# Fitting an antibody to a charged face of an ABM domain

How do you cover greasy side chains when charges surround them? That is the problem posed by this site on an ABM domain-containing protein from Rhodobacterales, where aromatic and aliphatic residues lie among glutamates and arginines that are costly to strip of water.

The target sequence: MEDTMSELSIFATIRPKPEHRADALAAIHSVLDATRAEPGCRRFELNVDAGADDALYLVETWQDDAALETHYAQDYIREVFAAYETWLTEPVQIVRMRREG

The starting antibody Fv: VH: QVQLVQSGGGVVQPRRSLRLSCAASGFTFSDYDMHWVRQAPGKGLEWVAVIRAKENNTYYADSVKGRFTVSRDNSKNTLYLQMNSLRAEDTSVYYCARQYEYFGYPPSSDNYLDTWGQGTLVTVSS VL: QPVLTQPPSASGSPGQRVTISCSGSSSDLVLYFVNWYQQLPGTAPKLLIYSNNQRPSGVPDRFSGSKSGTSASLAISGLQSEDEAVYYCAAWEISSWGGPVFGGGTKLTVL

Numbering is sequential along each chain rather than following an antibody scheme. Nothing here is measured: structures and outcomes alike are computed. Each candidate modifies the current lead, the best design so far.

## The CDR-H2 and light-chain contacts

What is the expected outcome of heavy-chain R52K with light-chain I94E?

Prediction: Binding is likely much impaired. In the starting design, R52 forms a salt bridge with target E85, while light-chain I94 rests against target Y72 and I94. The candidate cannot be placed reliably, but putting a carboxylate in that hydrophobic patch is a plausible cost.

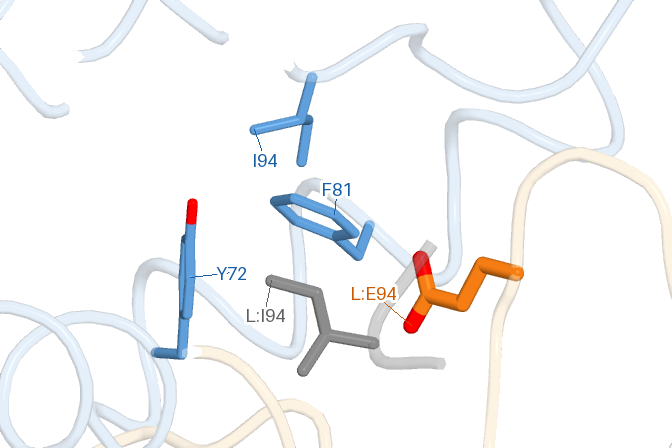
Light-chain I94E overlaid on the earlier pose near target Y72, F81 and I94, with the old side chain gray, the new orange and target residues blue. The close-ups each come from a single predicted structure, whose polar contacts are dashed; only those that persist from model to model count as bonds in the text.

What does heavy-chain Y59N with light-chain V30L do to the interaction?

Prediction: It loosens it greatly. N59 keeps the hydrogen bond to target E85, and L30 additionally reaches target L8 and L68. However, light-chain S95 loses its hydrogen bond to the target V92 backbone, and packing elsewhere suffers, suggesting a shifted fit.

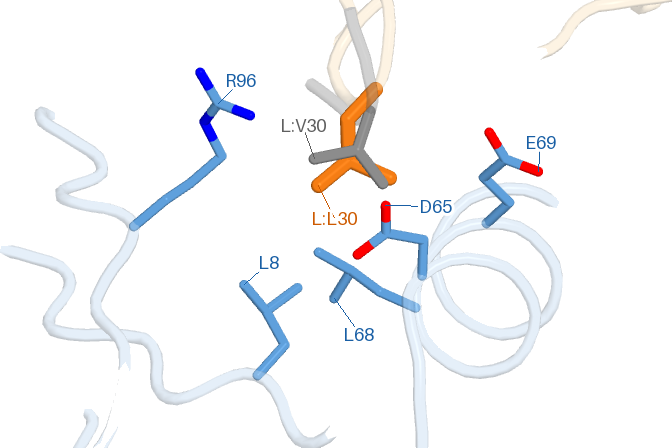
Light-chain V30L among target L8, D65, L68, E69 and R96.

## CDR-H3 and CDR-L3 along the helices

Does heavy-chain R52G/D110N make the binder less effective?

Prediction: Yes, less effective. The swaps remove salt bridges to target E85 and R78, respectively. Heavy-chain D33 also ends up near E85, where the two acids may repel.

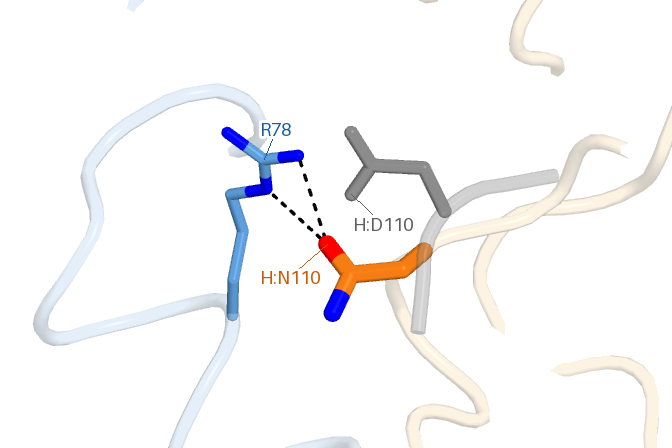
Heavy-chain D110N beside target R78.

What affinity change is expected for heavy-chain P106G/P107S?

Prediction: An increase, and both swaps carry forward. P106 lay against target D75 and E79, and P107 grazed E79, yet neither replacement makes a lasting contact. The contacts do not explain the gain; perhaps shedding two rigid prolines lets the loop settle.

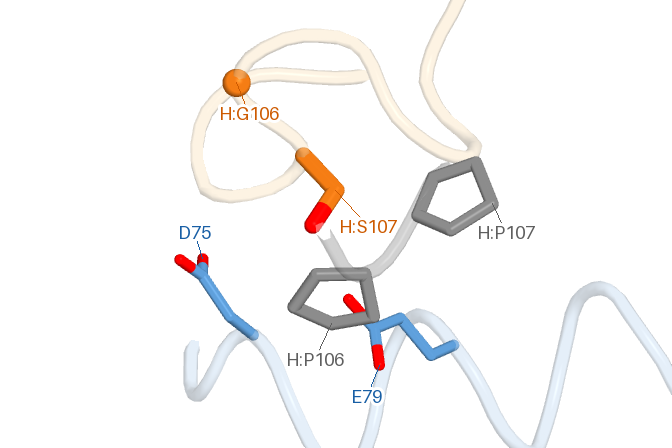
Heavy-chain P106G/P107S near target D75 and E79, with the old binder overlaid on the new pose.

What would you expect from heavy-chain D110E with light-chain W97I?

Prediction: Much weaker binding, probably. W97 spread across target E85 and the L88–P91 loop, a span isoleucine is probably too small to cover. The antibody docks differently, with I97 at target D65 and E110 making no bridge to target R78.

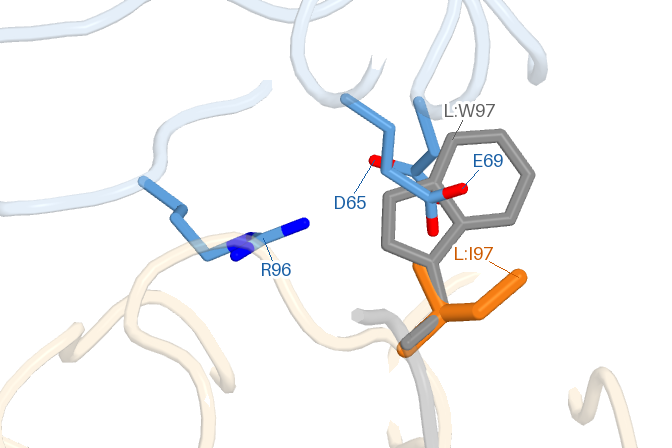
Light-chain W97I near target D65, E69 and R96, with the old binder overlaid on the new pose.

What is the net effect of heavy-chain D110A with light-chain I94V?

Prediction: A net gain, and this becomes the current lead. A110 gives up the salt bridge to target R78, which therefore seems dispensable. The smaller V94 leaves target F81 but stays against Y72, and its backbone now hydrogen-bonds to R78, possibly compensating.

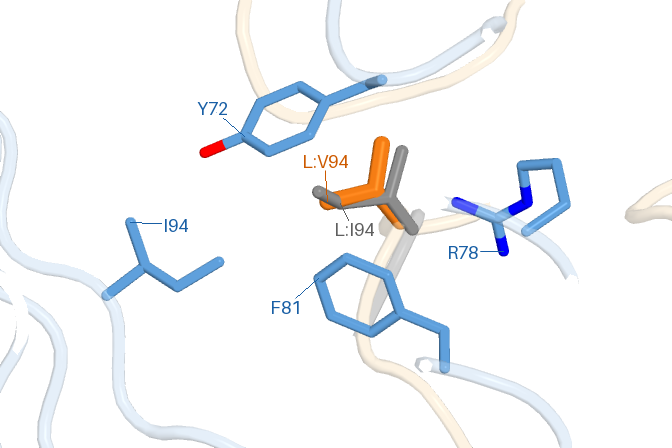
Light-chain I94V among target Y72, R78, F81 and I94.

## The flanks of the light-chain footprint

How is heavy-chain Y59K with light-chain V30H/W97R expected to compare with the current lead?

Prediction: Likely far worse. Y59 hydrogen-bonded to target E85, V30 nestled among target D65, L68, E69 and R96, and W97 covered the target loop. No dependable pose emerges, suggesting that positive charge cannot replace shape fit, even near acids.

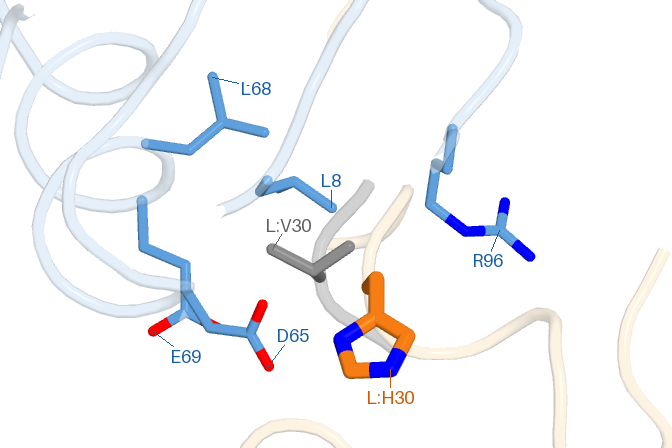
Light-chain V30H overlaid on the earlier pose near target D65, L68, E69 and R96.

What does light-chain V30G/W97D do to the interaction?

Prediction: It loosens it sharply, and the docking is again unresolved. Glycine has no side chain to fill the valine's niche, and aspartate would put negative charge where the indole lay against target E85 and E90.

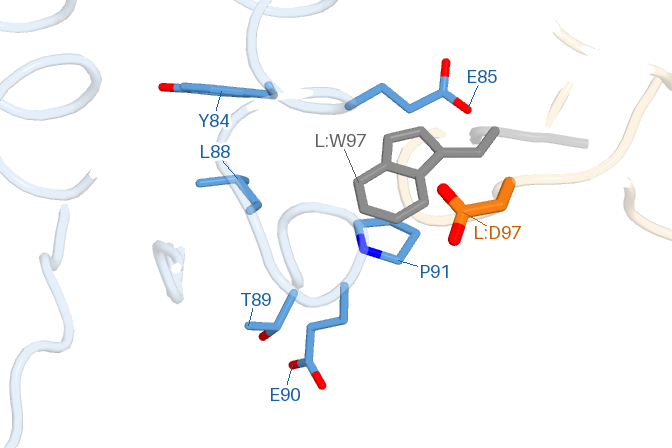
Light-chain W97D overlaid on the earlier pose near target E85 and L88–P91.

## Around target R78

Does heavy-chain Y102P/G106P make the binder less effective?

Prediction: No, about equally effective, and the current lead stays. Position 102 stops leaning on target R78, while 106 makes no stable contact either way. Heavy-chain K54 gains a hydrogen bond to target T86, which may offset the loss.

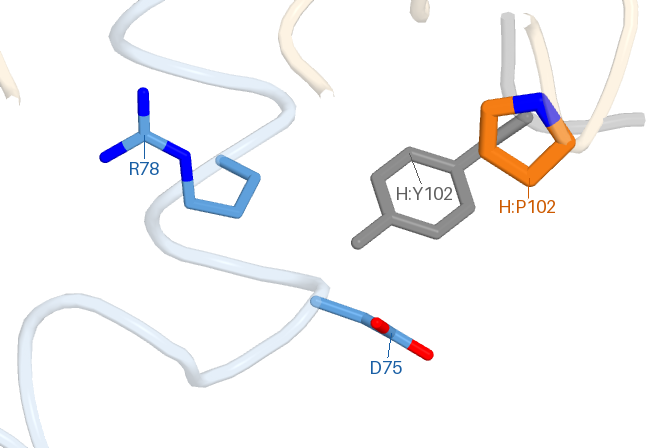
Heavy-chain Y102P near target D75 and R78.

What affinity change is expected for light-chain F33L/V94I?

Prediction: A large decrease. The F33 ring lay against target Y72, A73 and R78, and leucine holds none of them. Restoring isoleucine recovers contact with target F81 but sacrifices the backbone hydrogen bond, so both swaps take something from R78.

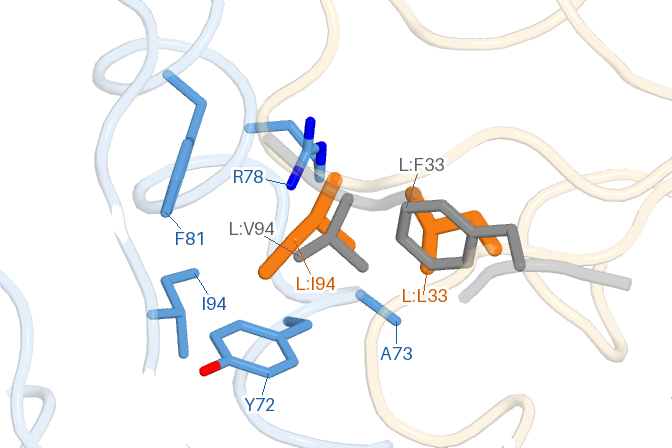
Light-chain F33L/V94I among target Y72, A73, R78 and F81.

## From target E85 to V92

What would you expect from heavy-chain N57F/S108T with light-chain S95G?

Prediction: Much weaker binding, likely. F57 settles against target E85, and T108 against target R78 and E79. But G95 loses serine's hydrogen bond to target V92 and only brushes F81, while heavy-chain Y59 releases E85. The added packing apparently cannot cover those losses.

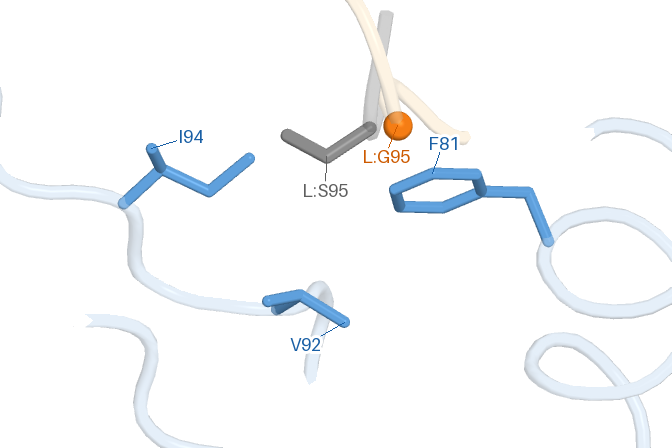
Light-chain S95G beside target F81, V92 and I94.

What is the net effect of heavy-chain N57Y with light-chain S95A/W97Y?

Prediction: A large net loss. The antibody shifts to another pose, with A95 against target L68 and Y72, Y97 at target D65, and Y57 skimming target M5. Removing the serine hydroxyl while shrinking the aromatic ring may undo the grip on the target loop.

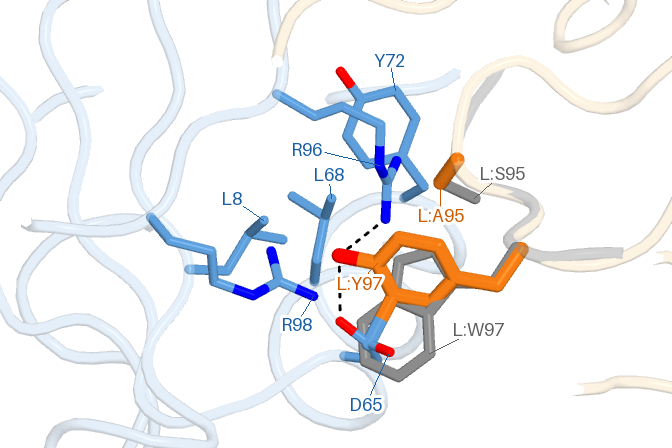
Light-chain S95A/W97Y near target D65, L68, Y72 and R96, with the old binder overlaid on the new pose.

What is the expected outcome of heavy-chain D33S/N57R with light-chain G98S?

Prediction: Binding likely improves, and all three swaps carry forward. N57 only grazed target E85, whereas the longer R57 hydrogen-bonds to the backbones of E85 and L88, though heavy-chain Y59 loses its bond. R57 sits near the target's positive K17, but heavy-chain E55 now pairs with that lysine. Neither new serine makes steady contact, although removing D33 might ease repulsion with E85.

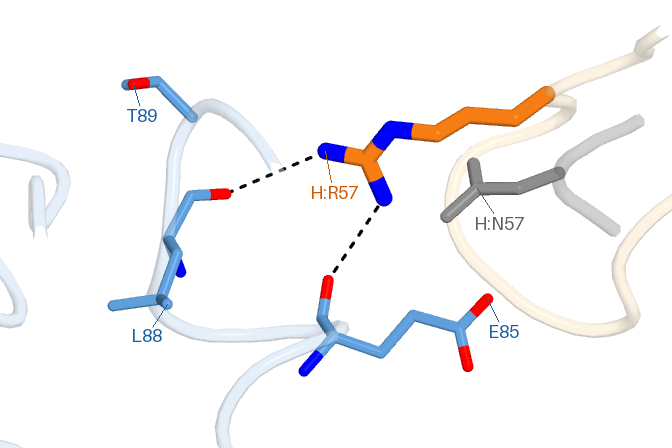
Heavy-chain N57R beside target E85, L88 and T89.

What does heavy-chain R52H/K54S with light-chain V30F do to the interaction?

Prediction: It loosens it severely. H52 touches target E85 without arginine's salt bridge, and S54 trades a hydrogen bond to the target A82 backbone for one to T86. The bulky F30 reaches target L8 but leaves E69. Hydrogen bonds from heavy-chain R57 to target L88 and light-chain V94 to target R78 also disappear.

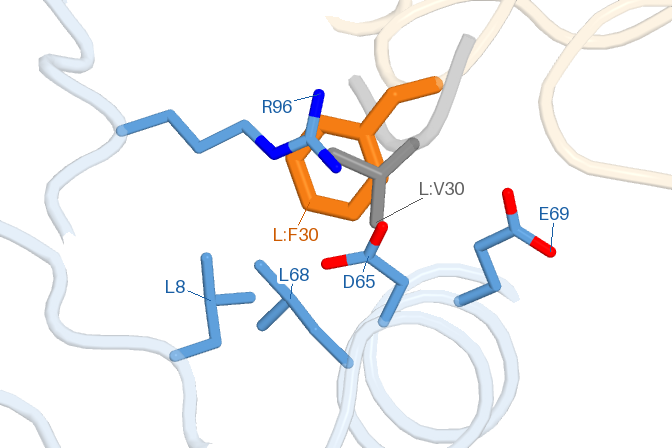
Light-chain V30F among target L8, D65, L68, E69 and R96.

## CDR-L1 and the target Y72 patch

Does heavy-chain S109W with light-chain L31V/F33L make the binder less effective?

Prediction: Yes, far less effective. W109 lies against target R78 and F81 but forfeits the backbone hydrogen bonds that S109 made to R78. V31 keeps target Y72 while exchanging target I94 for R96, and L33 again falls out of contact.

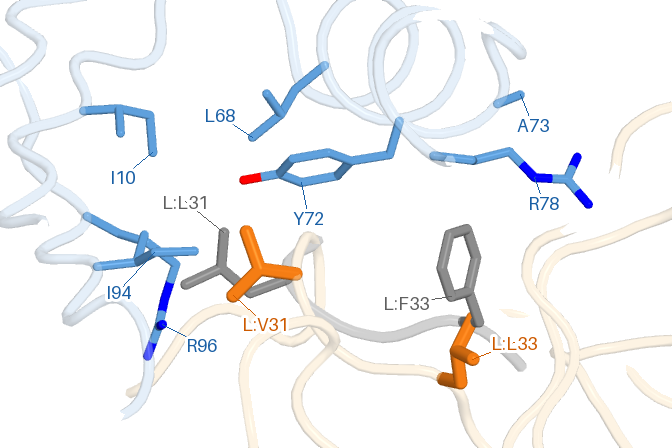
Light-chain L31V/F33L near target Y72, A73, R78, I94 and R96.

What affinity change is expected for heavy-chain S107N/S108Y with light-chain F33L?

Prediction: A decrease. N107 remains peripheral, while Y108 turns a glancing contact into packing against target D75, R78 and E79. That seems insufficient to repay the loss of the F33 ring.

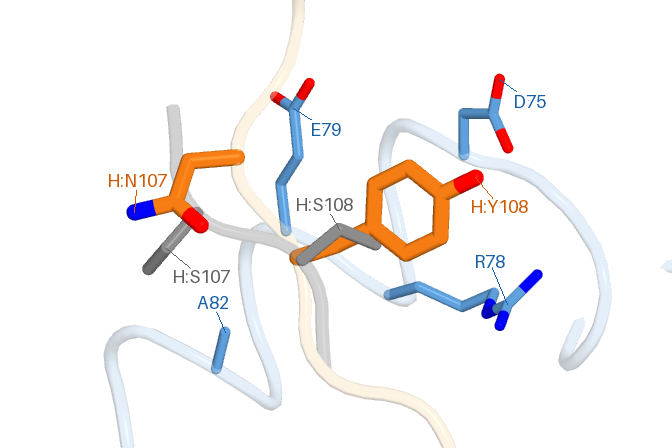
Heavy-chain S107N/S108Y near target D75, R78, E79 and A82.

What would you expect from light-chain F33D/S95M?

Prediction: Weaker binding, probably. D33 replaces the ring's packing with a salt bridge to target R78, and light-chain V94 loses its bond to that arginine. M95 extends to target I94 but lacks the hydroxyl that bonded to target V92.

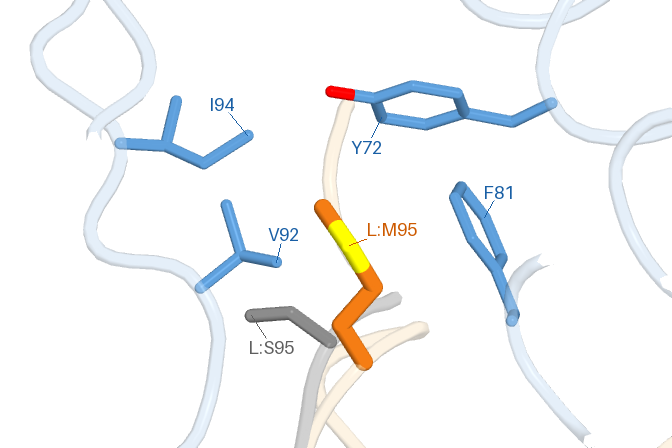
Light-chain S95M among target Y72, F81, V92 and I94.

## The whole interface

The best design combines heavy-chain D33S/N57R/P106G/P107S/D110A with light-chain I94V/G98S. It is predicted to bind far better than the start, with a confidently modelled interface.

Its sequence: VH: QVQLVQSGGGVVQPRRSLRLSCAASGFTFSDYSMHWVRQAPGKGLEWVAVIRAKENRTYYADSVKGRFTVSRDNSKNTLYLQMNSLRAEDTSVYYCARQYEYFGYGSSSANYLDTWGQGTLVTVSS VL: QPVLTQPPSASGSPGQRVTISCSGSSSDLVLYFVNWYQQLPGTAPKLLIYSNNQRPSGVPDRFSGSKSGTSASLAISGLQSEDEAVYYCAAWEVSSWSGPVFGGGTKLTVL

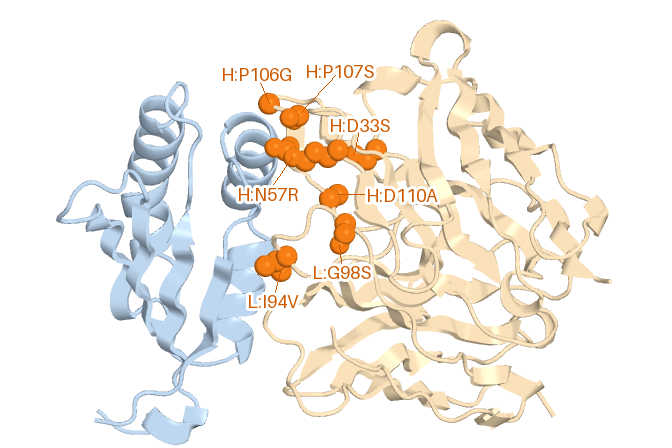
The final complex, with the target pale blue, the binder pale orange and side chains that differ from the start as orange spheres.

Because the swaps come in groups, single-position lessons are inferences. On the light chain, the predictions favor a broad tryptophan at 97 over target L88–P91, phenylalanine at 33 against target Y72 and R78, and a serine hydroxyl at 95 for the target V92 backbone. Compact valines at 30 and 94 and leucine at 31 complete the packing, while D28 and K67 pair with target R96 and E69.

On the heavy chain, they favor long, basic side chains at 52, 54 and 57 around target E85 and nearby backbone, with E55 facing target K17. In CDR-H3, small residues suit positions 106–110, with S109 bonding to target R78 through its backbone.

They disfavor adding charge at the light chain's packing positions, shrinking its key aromatics, and buying extra contact with bulk at the expense of hydrogen bonds to backbone.